Designing a nanobody against an alphaproteobacterial MPN domain

This site on an MPN domain-containing protein from Alphaproteobacteria posed a mixed chemical problem. Hydrophobic side chains lay among charged residues and exposed loop backbone, so a binder had to cover nonpolar surface without stranding polar groups. All structures and outcomes here came from prediction rather than measurement, and real binding may differ.

Target sequence: MHRPILSSWTALLDYCRSVMQFEKHEQFRVLFLDRKNRLIADEVLGKGTIDRAPVYPREIIKRTLDLGAAAIILTHNHPSGDPTPSRSDIEMTQKIIQAAKAINISVHDHLIIGRNDIVSFKSLGLM

Starting nanobody: QVQLVESGGGLVQAGGSLRLSCAASGRTFSIFIMAWFRQAPGKEREFVAAVLRNGVAFYADSVKGRFTISRDNAKNTVFLQMNSLKPEDTAVYYCAAAGPNSNYRDPNQMDYWGQGTQVTVSS

Folding the sequences together gives this model.
């Protein structure tokens, strides 16, 4: 099976839109990448109802190691359509980055998918 | 076009407080990251505080715990409450706005700037 190469900002955003833009429930989705930024796996690791989905850095790290990924991209949608990060989003992202750093896994970005736009933690200076 | 107008600056004794306001005009205030920067004579403009459209705020280490940024999207206004002022806080304070995906600490990524308001803290 051919796996897309997420080698440009535009390609990444188009992929994220295709899989999350119209999701009605909050999902926390991790893109697992090899050293060439080829998508190894795309997994929903947190799924919410009316609140945010629970996400545990330990489980993300475990899946990253199980898949042999060199890097990850964190993504989630806000069903409200507003991609502005919450304090909880920021705190969880920092915990994941810290855990990944300890074992030499790169966290390339965290993207929040809104109805009309996407916000990047790296672009905002949150990473 | 967006126009930003600061007010509330002035002279205050060390330990005192001031509240700066920034009135914005234009149609898209509610989507912007709003920030305050300051510039002392002979120095570069430096980040003070920013607030996202949802109220999440960030502060420079030098002002954390003393300053509070807030916004009122209905009135297109941003505030900077400055408490426990020090002579080192003396500067021209600028209101700035940037798109929602801009680095809030980087003055070169701000799209709009106010004219500035002078804050002078006497010892």

Numbering runs sequentially along each chain, without an antibody scheme. Every substitution was in the nanobody, and each design was compared with the parent sequence, meaning the best design up to that point.

The first design was Val56→Arg + Asn101→Ser. Val56 in CDR2 had rested against target Ser86 and Arg87, and Asn101 in CDR3 had hydrogen-bonded to the backbone of target Ser120. The pair appeared to impair predicted binding severely, leaving no reliable placement for the nanobody. Charge repulsion from target Arg87 or a serine too short to keep the bond could have been responsible.

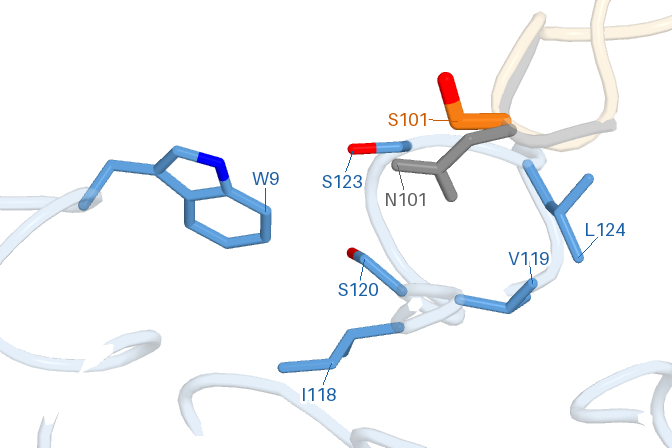
Asn101→Ser near target Ile118, Ser120 and Ser123, with the variant overlaid on the earlier pose, the old side chain gray, the new one orange and target residues blue. Each close-up shows one of several predicted models, with close polar atoms joined by dashes; some don't hold up in repeat predictions, and the text doesn't count them.

Ala57→Pro changed a CDR2 residue that only grazed target Arg87. Adding it was expected to make binding much weaker, and again no convincing complex emerged. Proline lacks an amide hydrogen and restricts the backbone, which may have distorted this stretch.

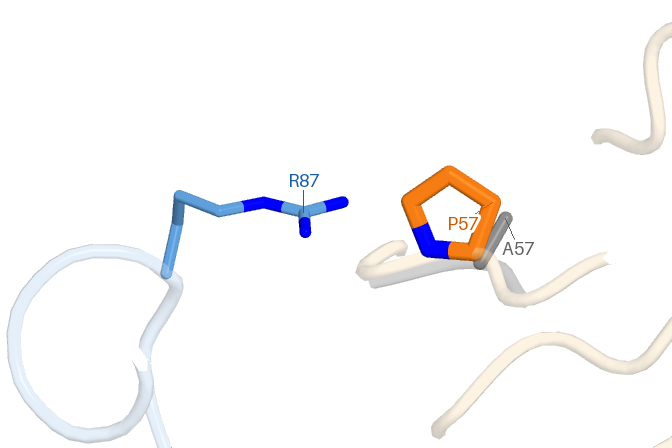
Ala57→Pro beside target Arg87.

Leu52→Phe enlarged a CDR2 side chain that lay against target Thr84. Per the model, it probably boosted affinity, and this design became the parent sequence. The ring kept Thr84 and also reached target Pro85, Leu124 and Leu126, apparently spanning a nonpolar patch that leucine could not.

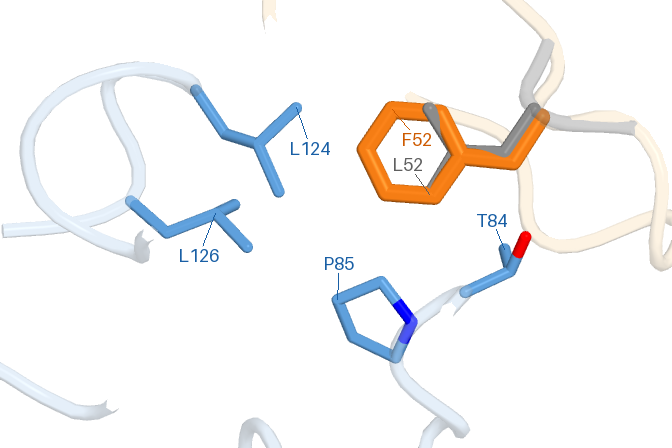
Leu52→Phe among target Thr84, Pro85, Leu124 and Leu126.

Ser102→Arg altered a CDR3 residue in marginal contact with target Ser123 and Leu124. When it was modeled, the complex was destabilized. Arginine stayed just as peripheral, although nanobody Tyr104 picked up contact with target Leu126. The contacts did not explain the loss.

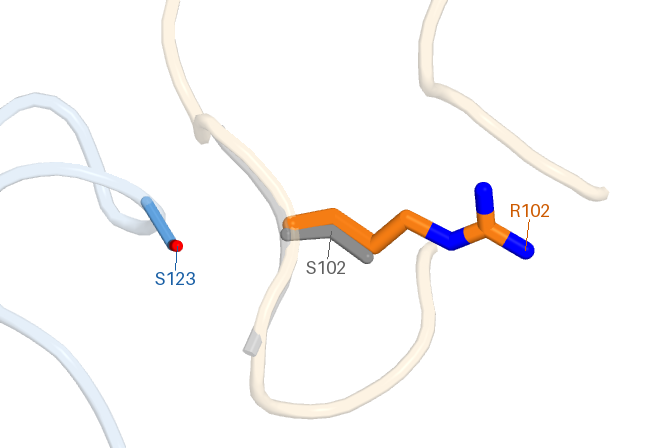
Ser102→Arg beside target Ser123.

Pro100→Ile + Ser102→Arg paired that substitution with one at a CDR3 proline that skimmed target Val119 and Leu124. Together they appeared to impair predicted binding. Ile100 nevertheless settled against target Asp117 and Val119, Asn101 bonded to the backbone of target Ile118, and Tyr104 met both target leucines, Leu124 and Leu126. Arg102, still peripheral and unfavorable alone, may have outweighed these gains.

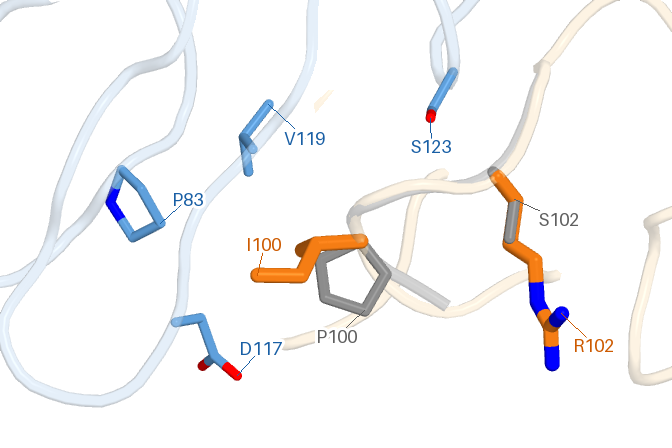
Pro100→Ile + Ser102→Arg near target Pro83, Asp117, Val119 and Ser123.

Ala57→Pro was then tried in the Phe52 background, where the alanine still brushed target Arg87. Binding was expected to be much weaker. This time the nanobody could be placed, with proline making the same slight contact, which suggested a backbone problem more than a lost side-chain interaction.

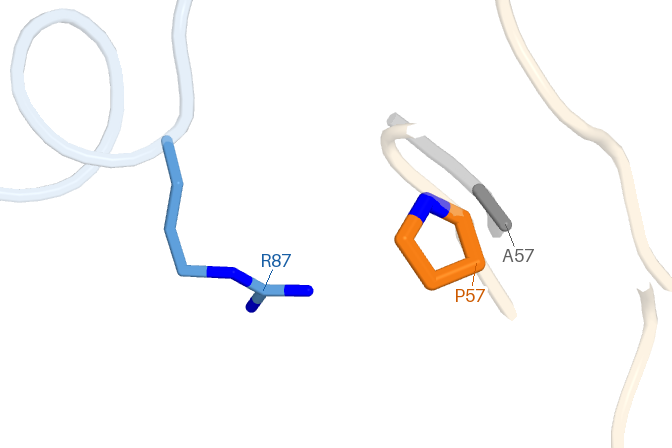
Ala57→Pro next to target Arg87.

Phe58→Leu shrank a CDR2 side chain that covered target Ile90 and Leu126. Per the model, it probably left affinity about the same, and the parent sequence was kept. Leucine held only Leu126, Phe52 lost target Leu124, and Asn101 lost its bond to target Ser120, while Tyr104 gained Leu126. Covering that leucine may have mattered more than having a ring.

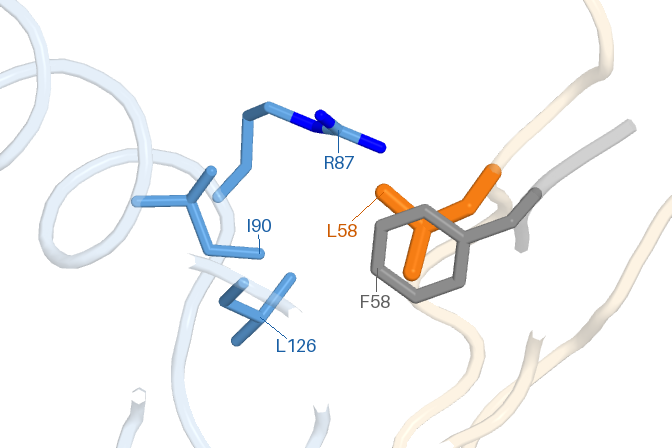
Phe58→Leu near target Arg87, Ile90 and Leu126.

Phe29→Ser + Pro100→Ile combined a CDR1 residue that had no consistent target contact with the proline at the edge of target Val119 and Leu124. When the pair was modeled, the complex was stabilized, and both were carried forward. Ser29 stayed off the target, while Ile100 again lay against Asp117 and Val119. Nanobody Phe32 gained target Thr84 and Leu124, and Asn101 traded contact with Val119 for a bond to the Ile118 backbone. Better packing by isoleucine was a plausible cause, but neither substitution was tested alone.

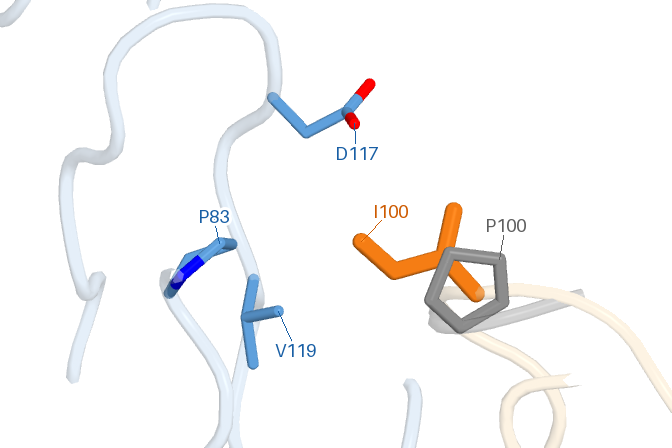
Pro100→Ile near target Pro83, Asp117 and Val119.

Tyr104→Phe removed the hydroxyl from a CDR3 residue that leaned on target Leu126 and made a backbone-to-backbone hydrogen bond with target Leu124. It appeared to have little effect on predicted binding and was not kept. Both interactions survived, and nanobody Arg105 added a bond to the backbone of target Gly125. The hydroxyl seemed dispensable.

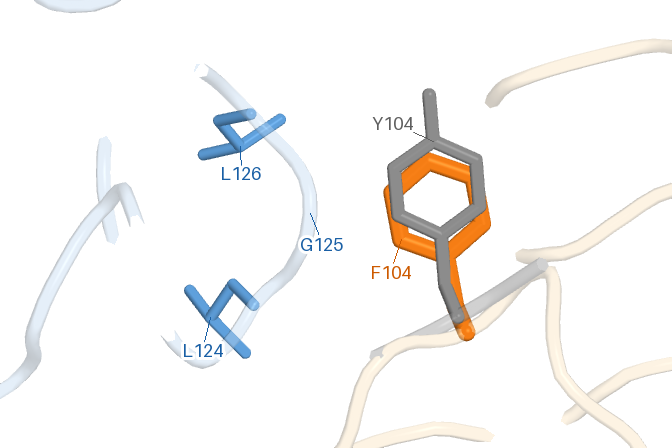
Tyr104→Phe beside target Leu124, Gly125 and Leu126.

Arg53→Tyr replaced a CDR2 residue that formed a salt bridge with target Asp82 and a hydrogen bond with target Thr84. Adding it was expected to make binding much weaker. The nanobody shifted to another pose, with the tyrosine bonding to target Tyr15 and Asp42 and resting against Tyr15 and Leu39. The salt bridge had probably helped anchor the original orientation.

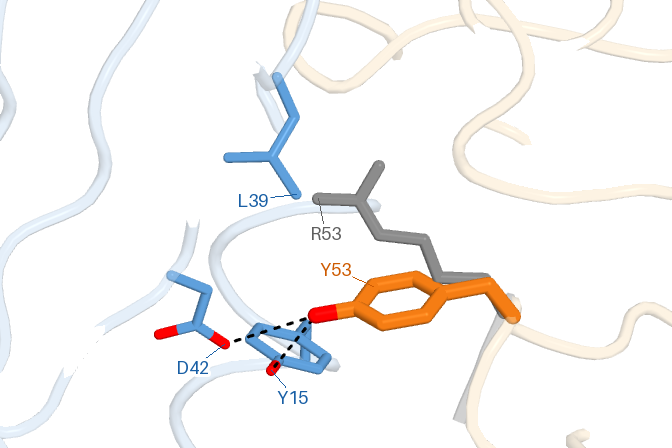
Arg53→Tyr near target Tyr15, Leu39 and Asp42, with the old binder overlaid on the new pose.

Phe52→Leu + Phe58→Tyr changed two CDR2 rings, the first spanning target Thr84, Pro85, Leu124 and Leu126, the second covering target Ile90 and Leu126. Per the model, affinity probably fell sharply. Leu52 retained only Thr84, whereas Tyr58 kept both contacts. The earlier comparison at position 52 implicated the leucine, though the added hydroxyl might also have cost something.

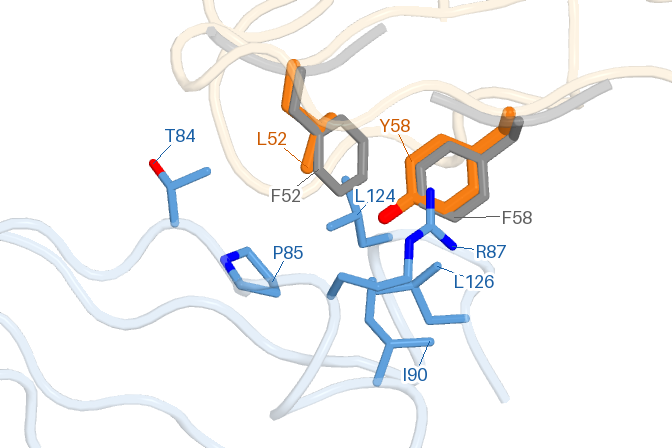
Phe52→Leu + Phe58→Tyr among target Thr84, Pro85, Arg87, Ile90, Leu124 and Leu126.

Ser102→Ala revisited the serine on the fringe of target Ser123 and Leu124. When it was modeled, the complex was essentially unaffected, so serine stayed. Alanine was equally marginal, while Asn101 regained target Val119 and Val56 lost target Arg87. Arginine's earlier penalty therefore probably came from bulk or charge, not the missing hydroxyl.

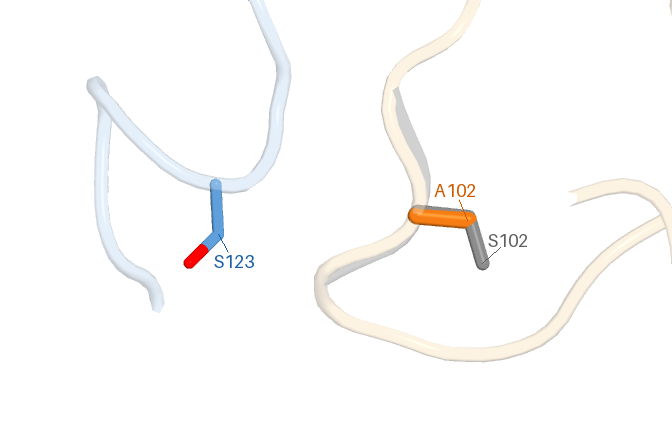
Ser102→Ala beside target Ser123.

Asn54→Tyr + Tyr104→Arg touched both CDR2 and CDR3. Asn54 had sat against target Thr84 and bonded to the Pro85 backbone, while Tyr104 held target Leu124 and Leu126. The pair appeared to impair predicted binding severely, and no dependable complex was found. Either losing the compact amide or placing a charge against leucine could have done it.

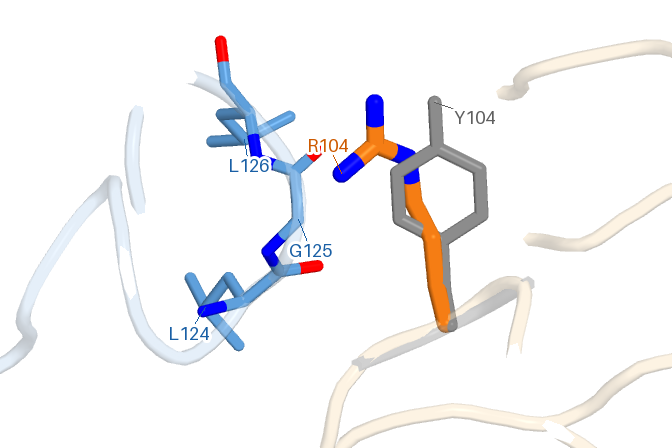
Tyr104→Arg near target Leu124, Gly125 and Leu126, with the variant overlaid on the earlier pose.

Val56→Asn put a polar group where valine met target Ser86 and Arg87. Binding was expected to be weaker. Asparagine bonded to the backbone of target Pro85 but gave up valine's contacts, and Tyr104 lost target Leu126. The new bond apparently did not repay the lost packing.

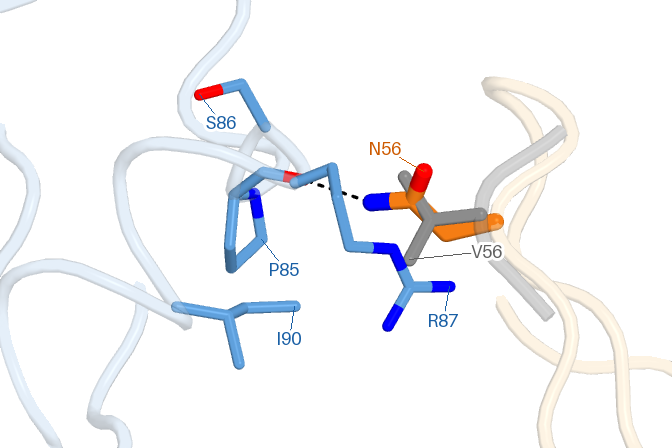
Val56→Asn near target Pro85, Ser86, Arg87 and Ile90.

Ile33→Thr changed a CDR1 residue that lightly touched target Leu124. Per the model, it probably boosted affinity, and it was kept. Threonine made no lasting target contact, and Val56 lost target Arg87, so the contacts offered no explanation.

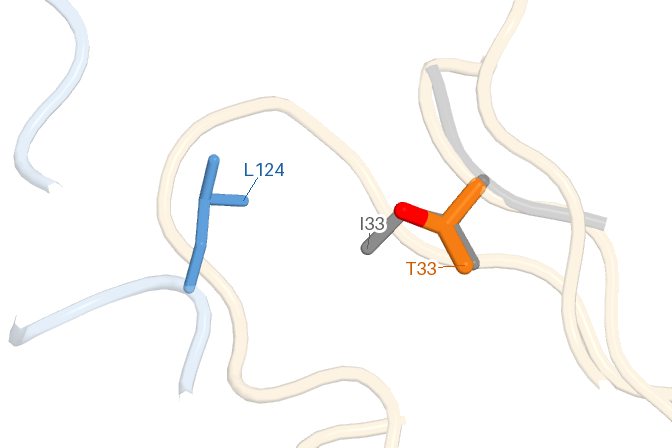
Ile33→Thr near target Leu124.

The best design overall carried Phe29→Ser + Ile33→Thr + Leu52→Phe + Pro100→Ile. It was predicted to bind far better than the starting nanobody, with a confidently modeled interface.

Final nanobody: QVQLVESGGGLVQAGGSLRLSCAASGRTSSIFTMAWFRQAPGKEREFVAAVFRNGVAFYADSVKGRFTISRDNAKNTVFLQMNSLKPEDTAVYYCAAAGINSNYRDPNQMDYWGQGTQVTVSS

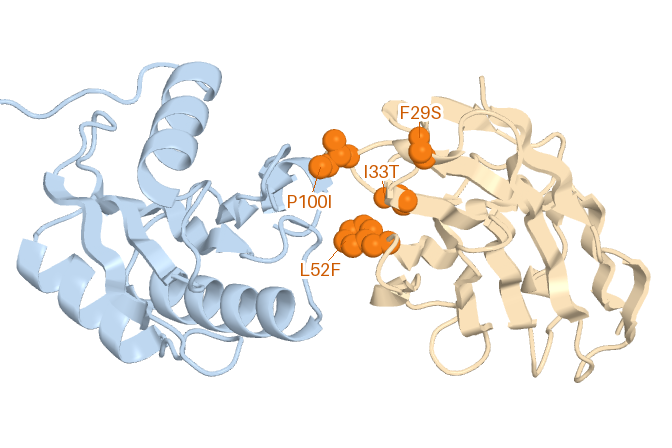
The final complex, with the target pale blue, the nanobody pale orange and side chains that differ from the start as orange spheres.

For this target, the predictions favored nonpolar cover framed by specific polar contacts. Nanobody position 52 did best with phenylalanine across target Thr84, Pro85, Leu124 and Leu126, with Phe32 sharing that patch. Target Leu126 accepted phenylalanine or leucine from position 58 and either tested ring from position 104, while Ile100 lay against target Val119. The polar frame comprised Arg53 paired with target Asp82, Asn54 and Asn101 bonding to target backbone, and the main chains of Ala57, Asn103 and Tyr104 bonding to target Arg87, Ser123 and Leu124 respectively.

The predictions also favored valine at nanobody position 56, a small residue at 102 and, for unclear reasons, threonine at 33. They argued against proline at 57, arginine at 102, asparagine at 56 and giving up the salt bridge at 53. Arginine at 56 or 104, tyrosine at 54 or 58 and serine at 101 fared badly only in pairs, so they remained suspects.